# A nanobody against a Ruminococcus helix-turn-helix protein

The target, a DNA-binding helix-turn-helix protein from Ruminococcus: MTDKYKYPNIEAERVRHNMSQDDLSKKLGTGRKTYYNWLDTGNIPVPALMSLAEMFDCSVDYLLGKTRNPAPYPKV

The starting nanobody, numbered sequentially rather than by an antibody scheme: QVQLQESGGGLVQPGGSLRLSCAASGDTDSIILLGWYRQSPGKQRELVATINSNDVPLHVYSVKGRFTISRENAKNAWYLQMNSLKPEDTGVYYCHAYTDDERHSWGQGTQVTVSS

Structure prediction before any mutation:
């Protein structure tokens, strides 16, 4: 198995939005090492997931790899 | 590591079509994002389209509806179908892969020229 990251869709979205890991980490209010540890361990804080979903205009389930559909959920 | 080779570029009239192909070799299982970028004369290289390992495409606005990215399940090839080509689509097209070891791989580029 060659999948190094717990959440490869997060890295895919980062790269296709032309952001470095350092840039994204700063927007999430953290450092690059902490961001990498989230991807490596899977222990990403809920506020960070919510920020990523808003930033990439997609659902949390897509970022976690639970669906292939990136569409955000309907808003209340 | 992966190695990439583009093909399918050429000269075409406005409104025409081209299909670009990227062949990948090496550790293709490590690829988490595949894509196409282009560089027009005097401009920076820009994203055209991507597709991830979950088969989710993204096309930039300027090509949406005209270009379609697709890939093989084994991630050893991906394609850019370019329809309704315009002169502003002229440039060098590069295939791109991002792997789970934080590496970017690029092809050598293929020229696409859209001119009457």
């Amino acid at each position: 198995m060659t999948d190094k990251y717990k959440y490869p869709n997060i890295e895919a979205e980062r790269v296709r939005h032309n952001m470095s890991q350092d840039d994204l980490s700063k927007k999430l209010g953290t450092g690059r090492k902490t961001y990498y540890n989230w991807l490596d361990t899977g222990n990403i804080p809920v506020p960070a997931l919510m920020s990523l979903a808003e930033m990439f205009d997609c659902s949390v389930d897509y970022l976690l790899g639970k669906t292939r559909n990136p569409a955000p959920y309907p808003k209340v | 590591q992966v190695q990439l080779q583009e093909s399918g570029g050429g000269l075409v009239q406005p409104g025409g079509s081209l299909r670009l192909s990227c062949a990948a070799s090496g550790d293709t299982d490590s690829i988490i994002l595949l894509g196409w970028y282009r560089q027009s004369p005097g401009k920076q290289r820009e994203l055209v389209a991507t597709i991830n390992s979950n088969d989710v495409p993204l096309h930039v606005y300027s090509v949406k509806g005209r270009f379609t990215i697709s890939r093989e399940n084994a991630k050893n090839a991906w394609y850019l179908q370019m329809n309704s080509l315009k002169p502003e689509d002229t440039g060098v097209y590069y295939c791109h892969a991002y792997t789970d070891d934080e590496r970017h791989s690029w092809g050598q580029g293929t020229q696409v020229t859209v001119s009457s």

All structures and binding outcomes here were computed, and none was measured in a laboratory.

## The loops facing the target's P8 to R16

Step 1 was L33P, in CDR1, where the binder's leucine lay against target A12, V15 and R16. It ranked lower than the starting design, the initial incumbent. No reliable pose emerged, perhaps because proline shortens the side chain and constrains the backbone.

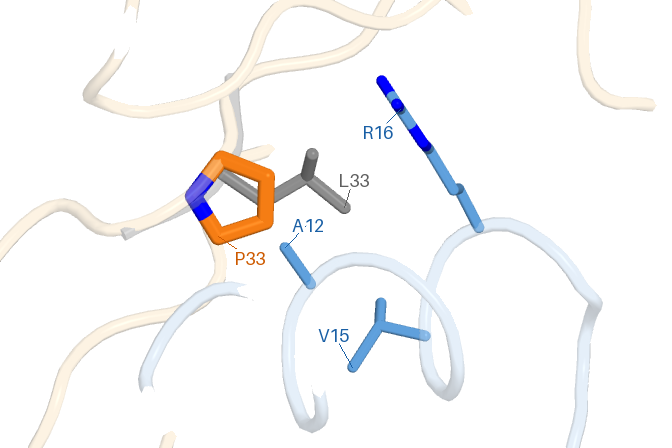
L33P overlaid on the earlier pose beside target A12, V15 and R16, with the old side chain gray, the new orange and the target blue. Only one of the repeated predictions is pictured each time, with dashes for its possible hydrogen bonds; the description keeps to bonds found in a majority of the models.

Step 2 tried I32T+Y98W. I32 touched target P8, while Y98, in CDR3, hydrogen-bonded to target E11 and R14 and rested on V15. Computed binding went down, and the placement became uncertain. Either the added polarity at 32 or the missing tyrosine hydroxyl could have been responsible.

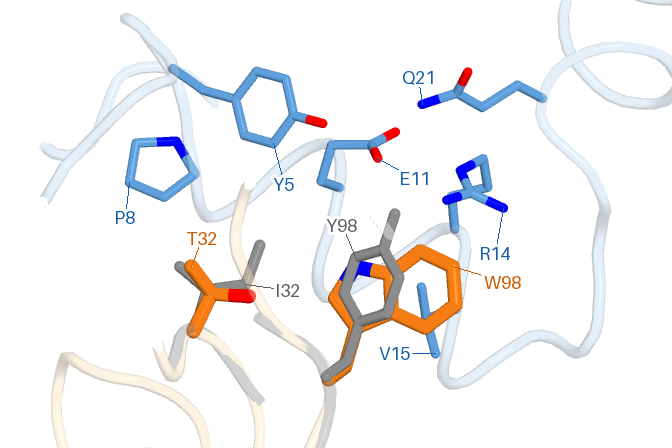
I32T+Y98W overlaid on the earlier pose, with target Y5, P8, E11, R14 and V15.

Step 3, N52T+D100E, changed a CDR2 asparagine hydrogen-bonded to target Y62 and a CDR3 aspartate that met the backbone and side of target K4. The pair was predicted to be tolerated, with little change, and was not kept. Both new residues only grazed the target, suggesting that the original contacts were dispensable here.

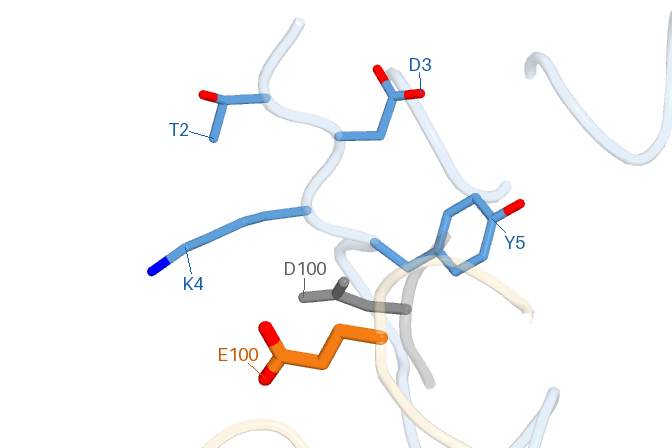
D100E beside target T2, D3, K4 and Y5.

Step 4 combined L33R+L58F+Y98W, replacing the leucine on target A12, V15 and R16, a CDR2 leucine on R16, and the tyrosine bonded to E11 and R14. It was predicted to impair binding severely. No dependable pose was found; an arginine beside target R16 might be repelled, but all three edits also added bulk.

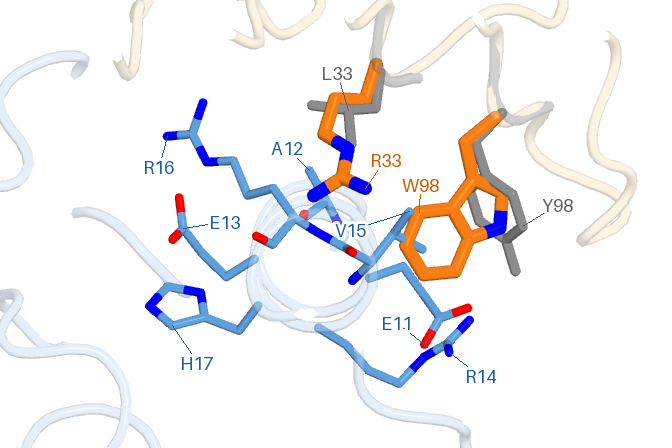
L33R and Y98W overlaid on the earlier pose, with target E11 through H17.

## CDR2 and the neighboring CDR1 surface

Step 5 was T50W+L58D. Both original residues leaned on target R16, and T50 also hydrogen-bonded to it. This design ranked far lower and could not be placed with confidence. Tryptophan may have crowded the arginine, though the aspartate's effect could not be separated.

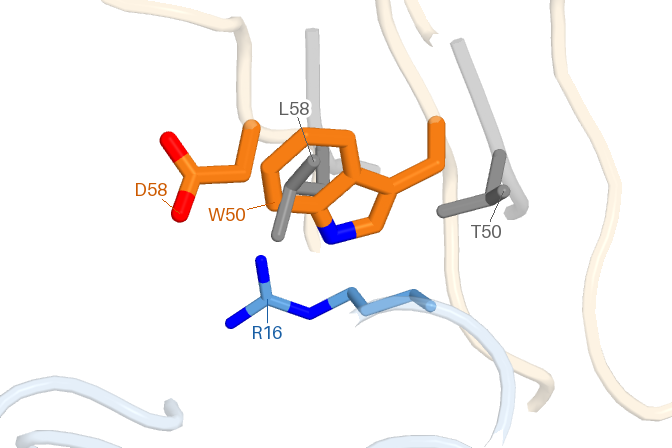
T50W+L58D around target R16.

In step 6, T50V+I51A altered that same threonine and an isoleucine that only brushed target R16. The edits were predicted to destabilize the complex, and the pose was unresolved. Valine resembles threonine but lacks its hydroxyl, so a lost hydrogen bond is plausible; trimming I51 could also have loosened the nanobody's own packing.

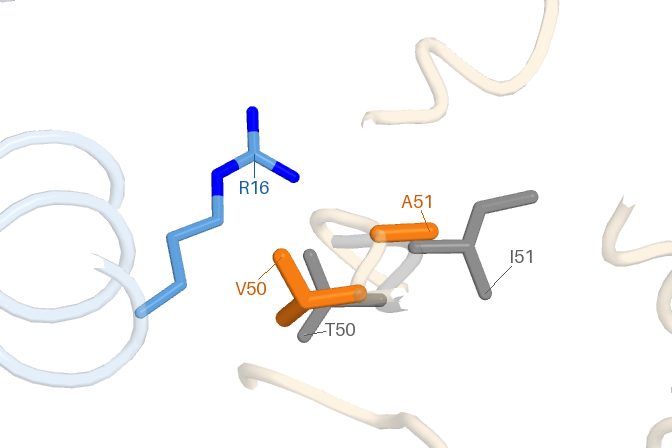
T50V+I51A overlaid on the earlier pose at target R16.

Step 7, I32W, enlarged the residue resting on target P8. Computed binding fell. Without a trustworthy pose, it can only be inferred that the indole ring fitted less well than isoleucine.

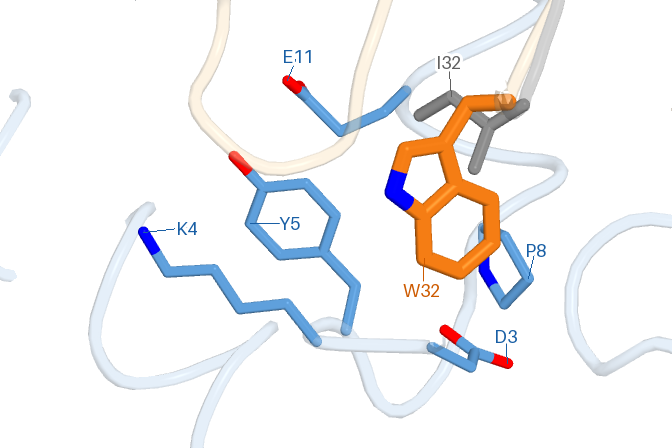
I32W overlaid on the earlier pose, with target D3, K4, Y5, P8 and E11.

Step 8 tested N52M, replacing the hydrogen-bond partner of target Y62. It was predicted to be damaging and gave no settled pose. Since threonine had been tolerated in step 3, methionine's length or nonpolar character may have mattered more than the lost bond.

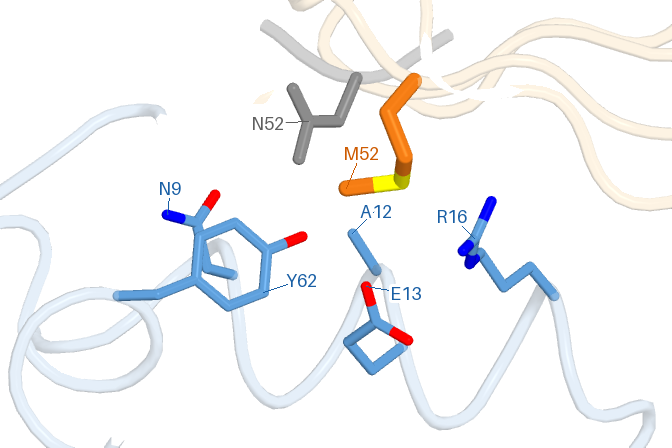
N52M among target N9, A12, E13, R16 and Y62.

Step 9, I32L+T50H, changed the binder's contacts with target P8 and R16, respectively. The variant ranked lower, with its position in doubt. Altered branching at 32 or a bulkier ring at 50 could each have disturbed the fit.

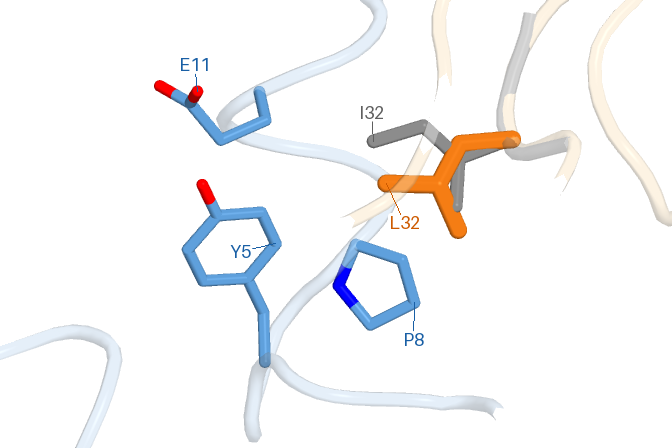
I32L overlaid on the earlier pose near target Y5, P8 and E11.

Step 10 was T50D, at the threonine that touched and hydrogen-bonded to target R16. It was predicted to improve binding greatly and became the incumbent. D50 formed a salt bridge with R16, as suits a short acidic side chain facing arginine. The pose also shifted: binder T28, I31 and L34 reached target M1, while contacts from I32 to target P8, L33 to A12 and N52 to Y62 disappeared. The gain may therefore reflect both charge pairing and repositioning.

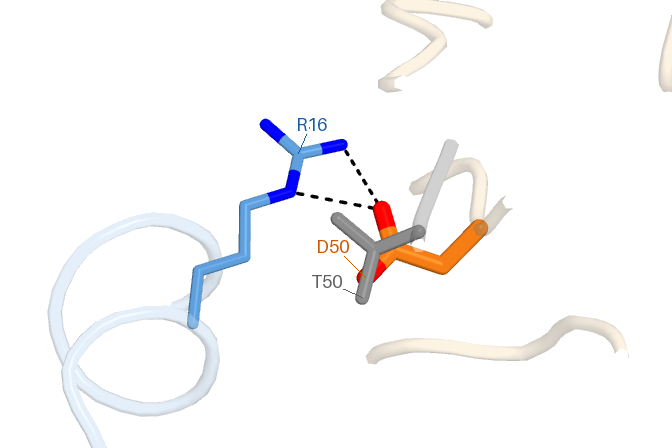
T50D beside target R16.

## The target's N-terminus and the R16 patch

Step 11 made I31T+L58N, where I31 lay on target M1 and L58 on target R16. Computed binding went up, and both edits were carried forward. T31 and binder D29 formed backbone hydrogen bonds with target T2, N58 stayed against R16, and L33 regained target A12. Binder S53 lost a bond to target D3, and D100 stopped packing against K4. Backbone pairing with the target's tail may have helped, but neither edit was tested alone.

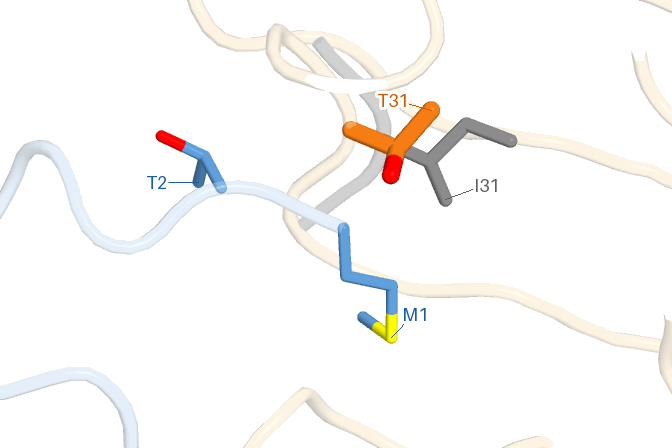
I31T beside target M1 and T2.

Step 12, D29S+D100S, replaced an aspartate bonded through its backbone to target T2 and another that now formed a salt bridge with target K4. The pair was predicted to impair binding. S100 still lay against target K4 and Y5, but S29 merely skimmed M1, and binder T28, T31 and L34 lost contacts with the tail. Losing either the charge pair or the CDR1 contacts could explain the drop.

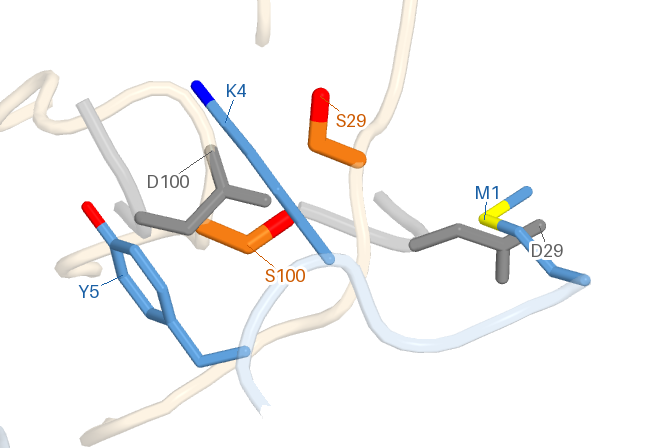
D29S+D100S with target M1, K4 and Y5, the old binder overlaid on the new pose.

Step 13 tried L33W+P57D. L33 covered target A12, V15 and R16, whereas P57 hardly reached R16. The result ranked far lower and lacked a credible pose. Tryptophan may have fitted the leucine's site poorly, although removing the proline could also have changed CDR2.

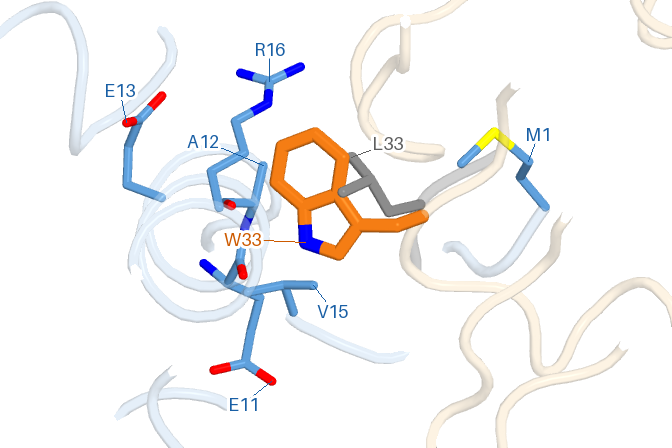
L33W overlaid on the earlier pose, with target M1, A12, V15 and R16 among the residues drawn.

Step 14 combined S30Y+T31A+D50T. S30 had no consistent partner, T31 paired with the backbone of target T2, and D50 held the salt bridge to target R16. The combination was predicted to be advantageous and became the incumbent. Y30 only brushed target M1 and T2, A31 made no lasting contact, and T50 lay against R16 without the charge pair.

These local contacts do not explain the gain, but the pose shifted again. Binder I32 met target A12, and N52 and N58 hydrogen-bonded to target Y62 and R16, respectively, while several CDR1 contacts with the tail were lost. N58 may have taken over as the arginine's polar partner.

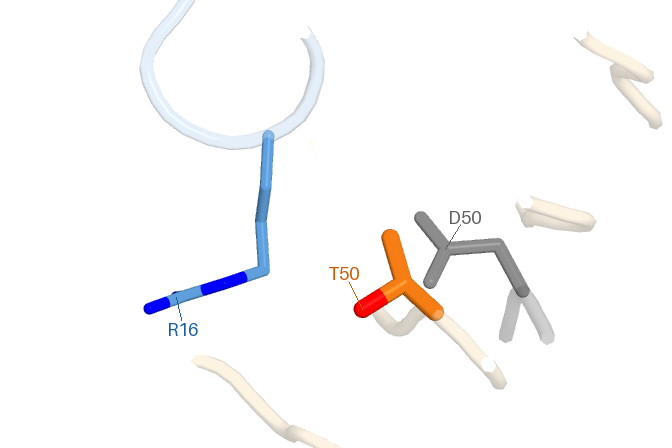
D50T beside target R16.

## CDR3 and the surface around target V15

Step 15 was L33T+T50I+D101Q. L33 sat on target A12, V15 and R16, T50 touched R16, and D101 was at the fringe of target K4. The edits were predicted to destabilize the complex strongly, and no clear pose remained. Reduced nonpolar coverage at 33 or a larger, nonpolar residue at 50 might have contributed.

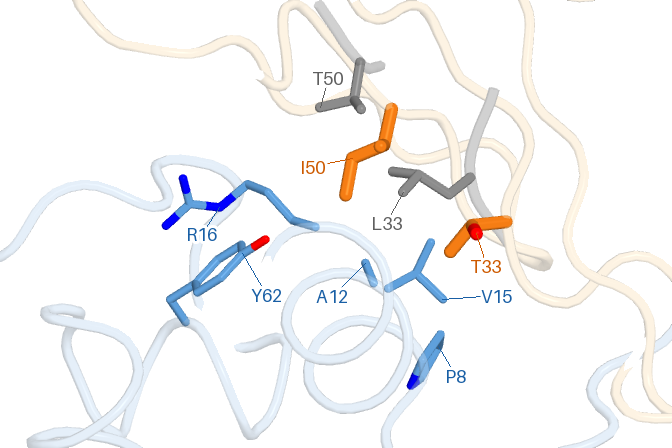
L33T and T50I with target P8, A12, V15, R16 and Y62.

Step 16, Y98M, replaced the tyrosine that bonded to target E11 and R14 and lay over V15. Computed binding dropped sharply. The pose was unreliable, but this single edit suggests that the ring and hydroxyl together suit the site, a combination that tryptophan also lacked.

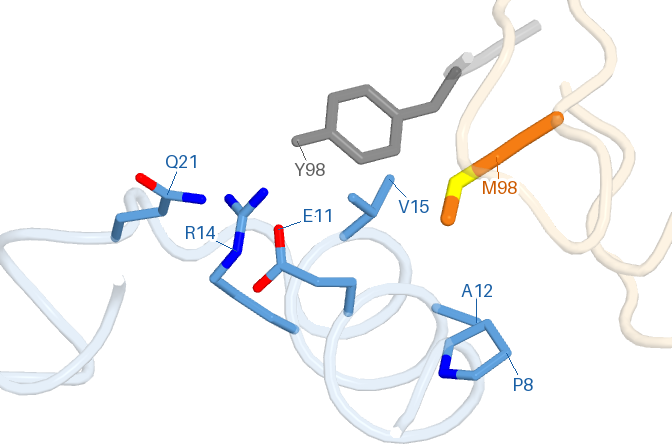
Y98M amid target P8, E11, A12, R14, V15 and Q21.

Step 17 paired H96E+D100E. H96 lightly touched target V15, while D100 lay against target T2 and K4 and bonded to K4 through its own backbone. The design ranked far lower, with no convincing placement. D100E had been tolerated in step 3, which casts suspicion on the new charge at 96, though the pose had changed since then.

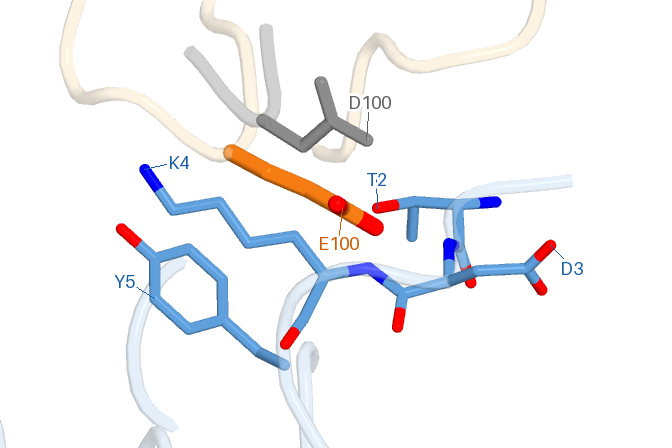
D100E overlaid on the earlier pose near target T2, D3, K4 and Y5.

## The whole interface

The best design came from step 14. It carried S30Y+I31A+L58N relative to the start, ranked far higher, and had a confidently predicted interface.

Its sequence: QVQLQESGGGLVQPGGSLRLSCAASGDTDYAILLGWYRQSPGKQRELVATINSNDVPNHVYSVKGRFTISRENAKNAWYLQMNSLKPEDTGVYYCHAYTDDERHSWGQGTQVTVSS

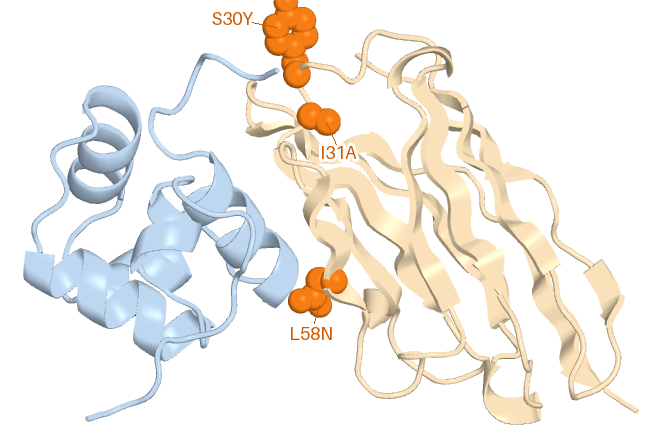
The final complex, with the target pale blue, the binder pale orange and the side chains changed from the start as orange spheres.

The predictions favored covering the target's E11 to R16 helical surface with medium-sized aliphatic residues and one tyrosine. Binder I32 lay on target Y5, E11 and A12, L33 on A12, V15 and R16, and Y98 bonded to E11 and R14 while covering V15. Every variant that replaced one of these three ranked lower, though many carried other edits.

Around target R16, the predictions favored small polar side chains: threonine or aspartate at binder position 50, depending on context, and asparagine at 58. A salt bridge there was not required. Binder N52 bonded to target N9 and Y62, while D29, D100 and E102 held the target's N-terminal tail and the backbone of N54 and D55 met target R68.

The changes to avoid, on these predictions, were proline at 33, tryptophan at 32 and methionine at 52 or 98. Combined edits also cautioned against bulky or nonpolar residues at 50, bulky or polar ones at 33, and removing the acids at 29 and 100 together.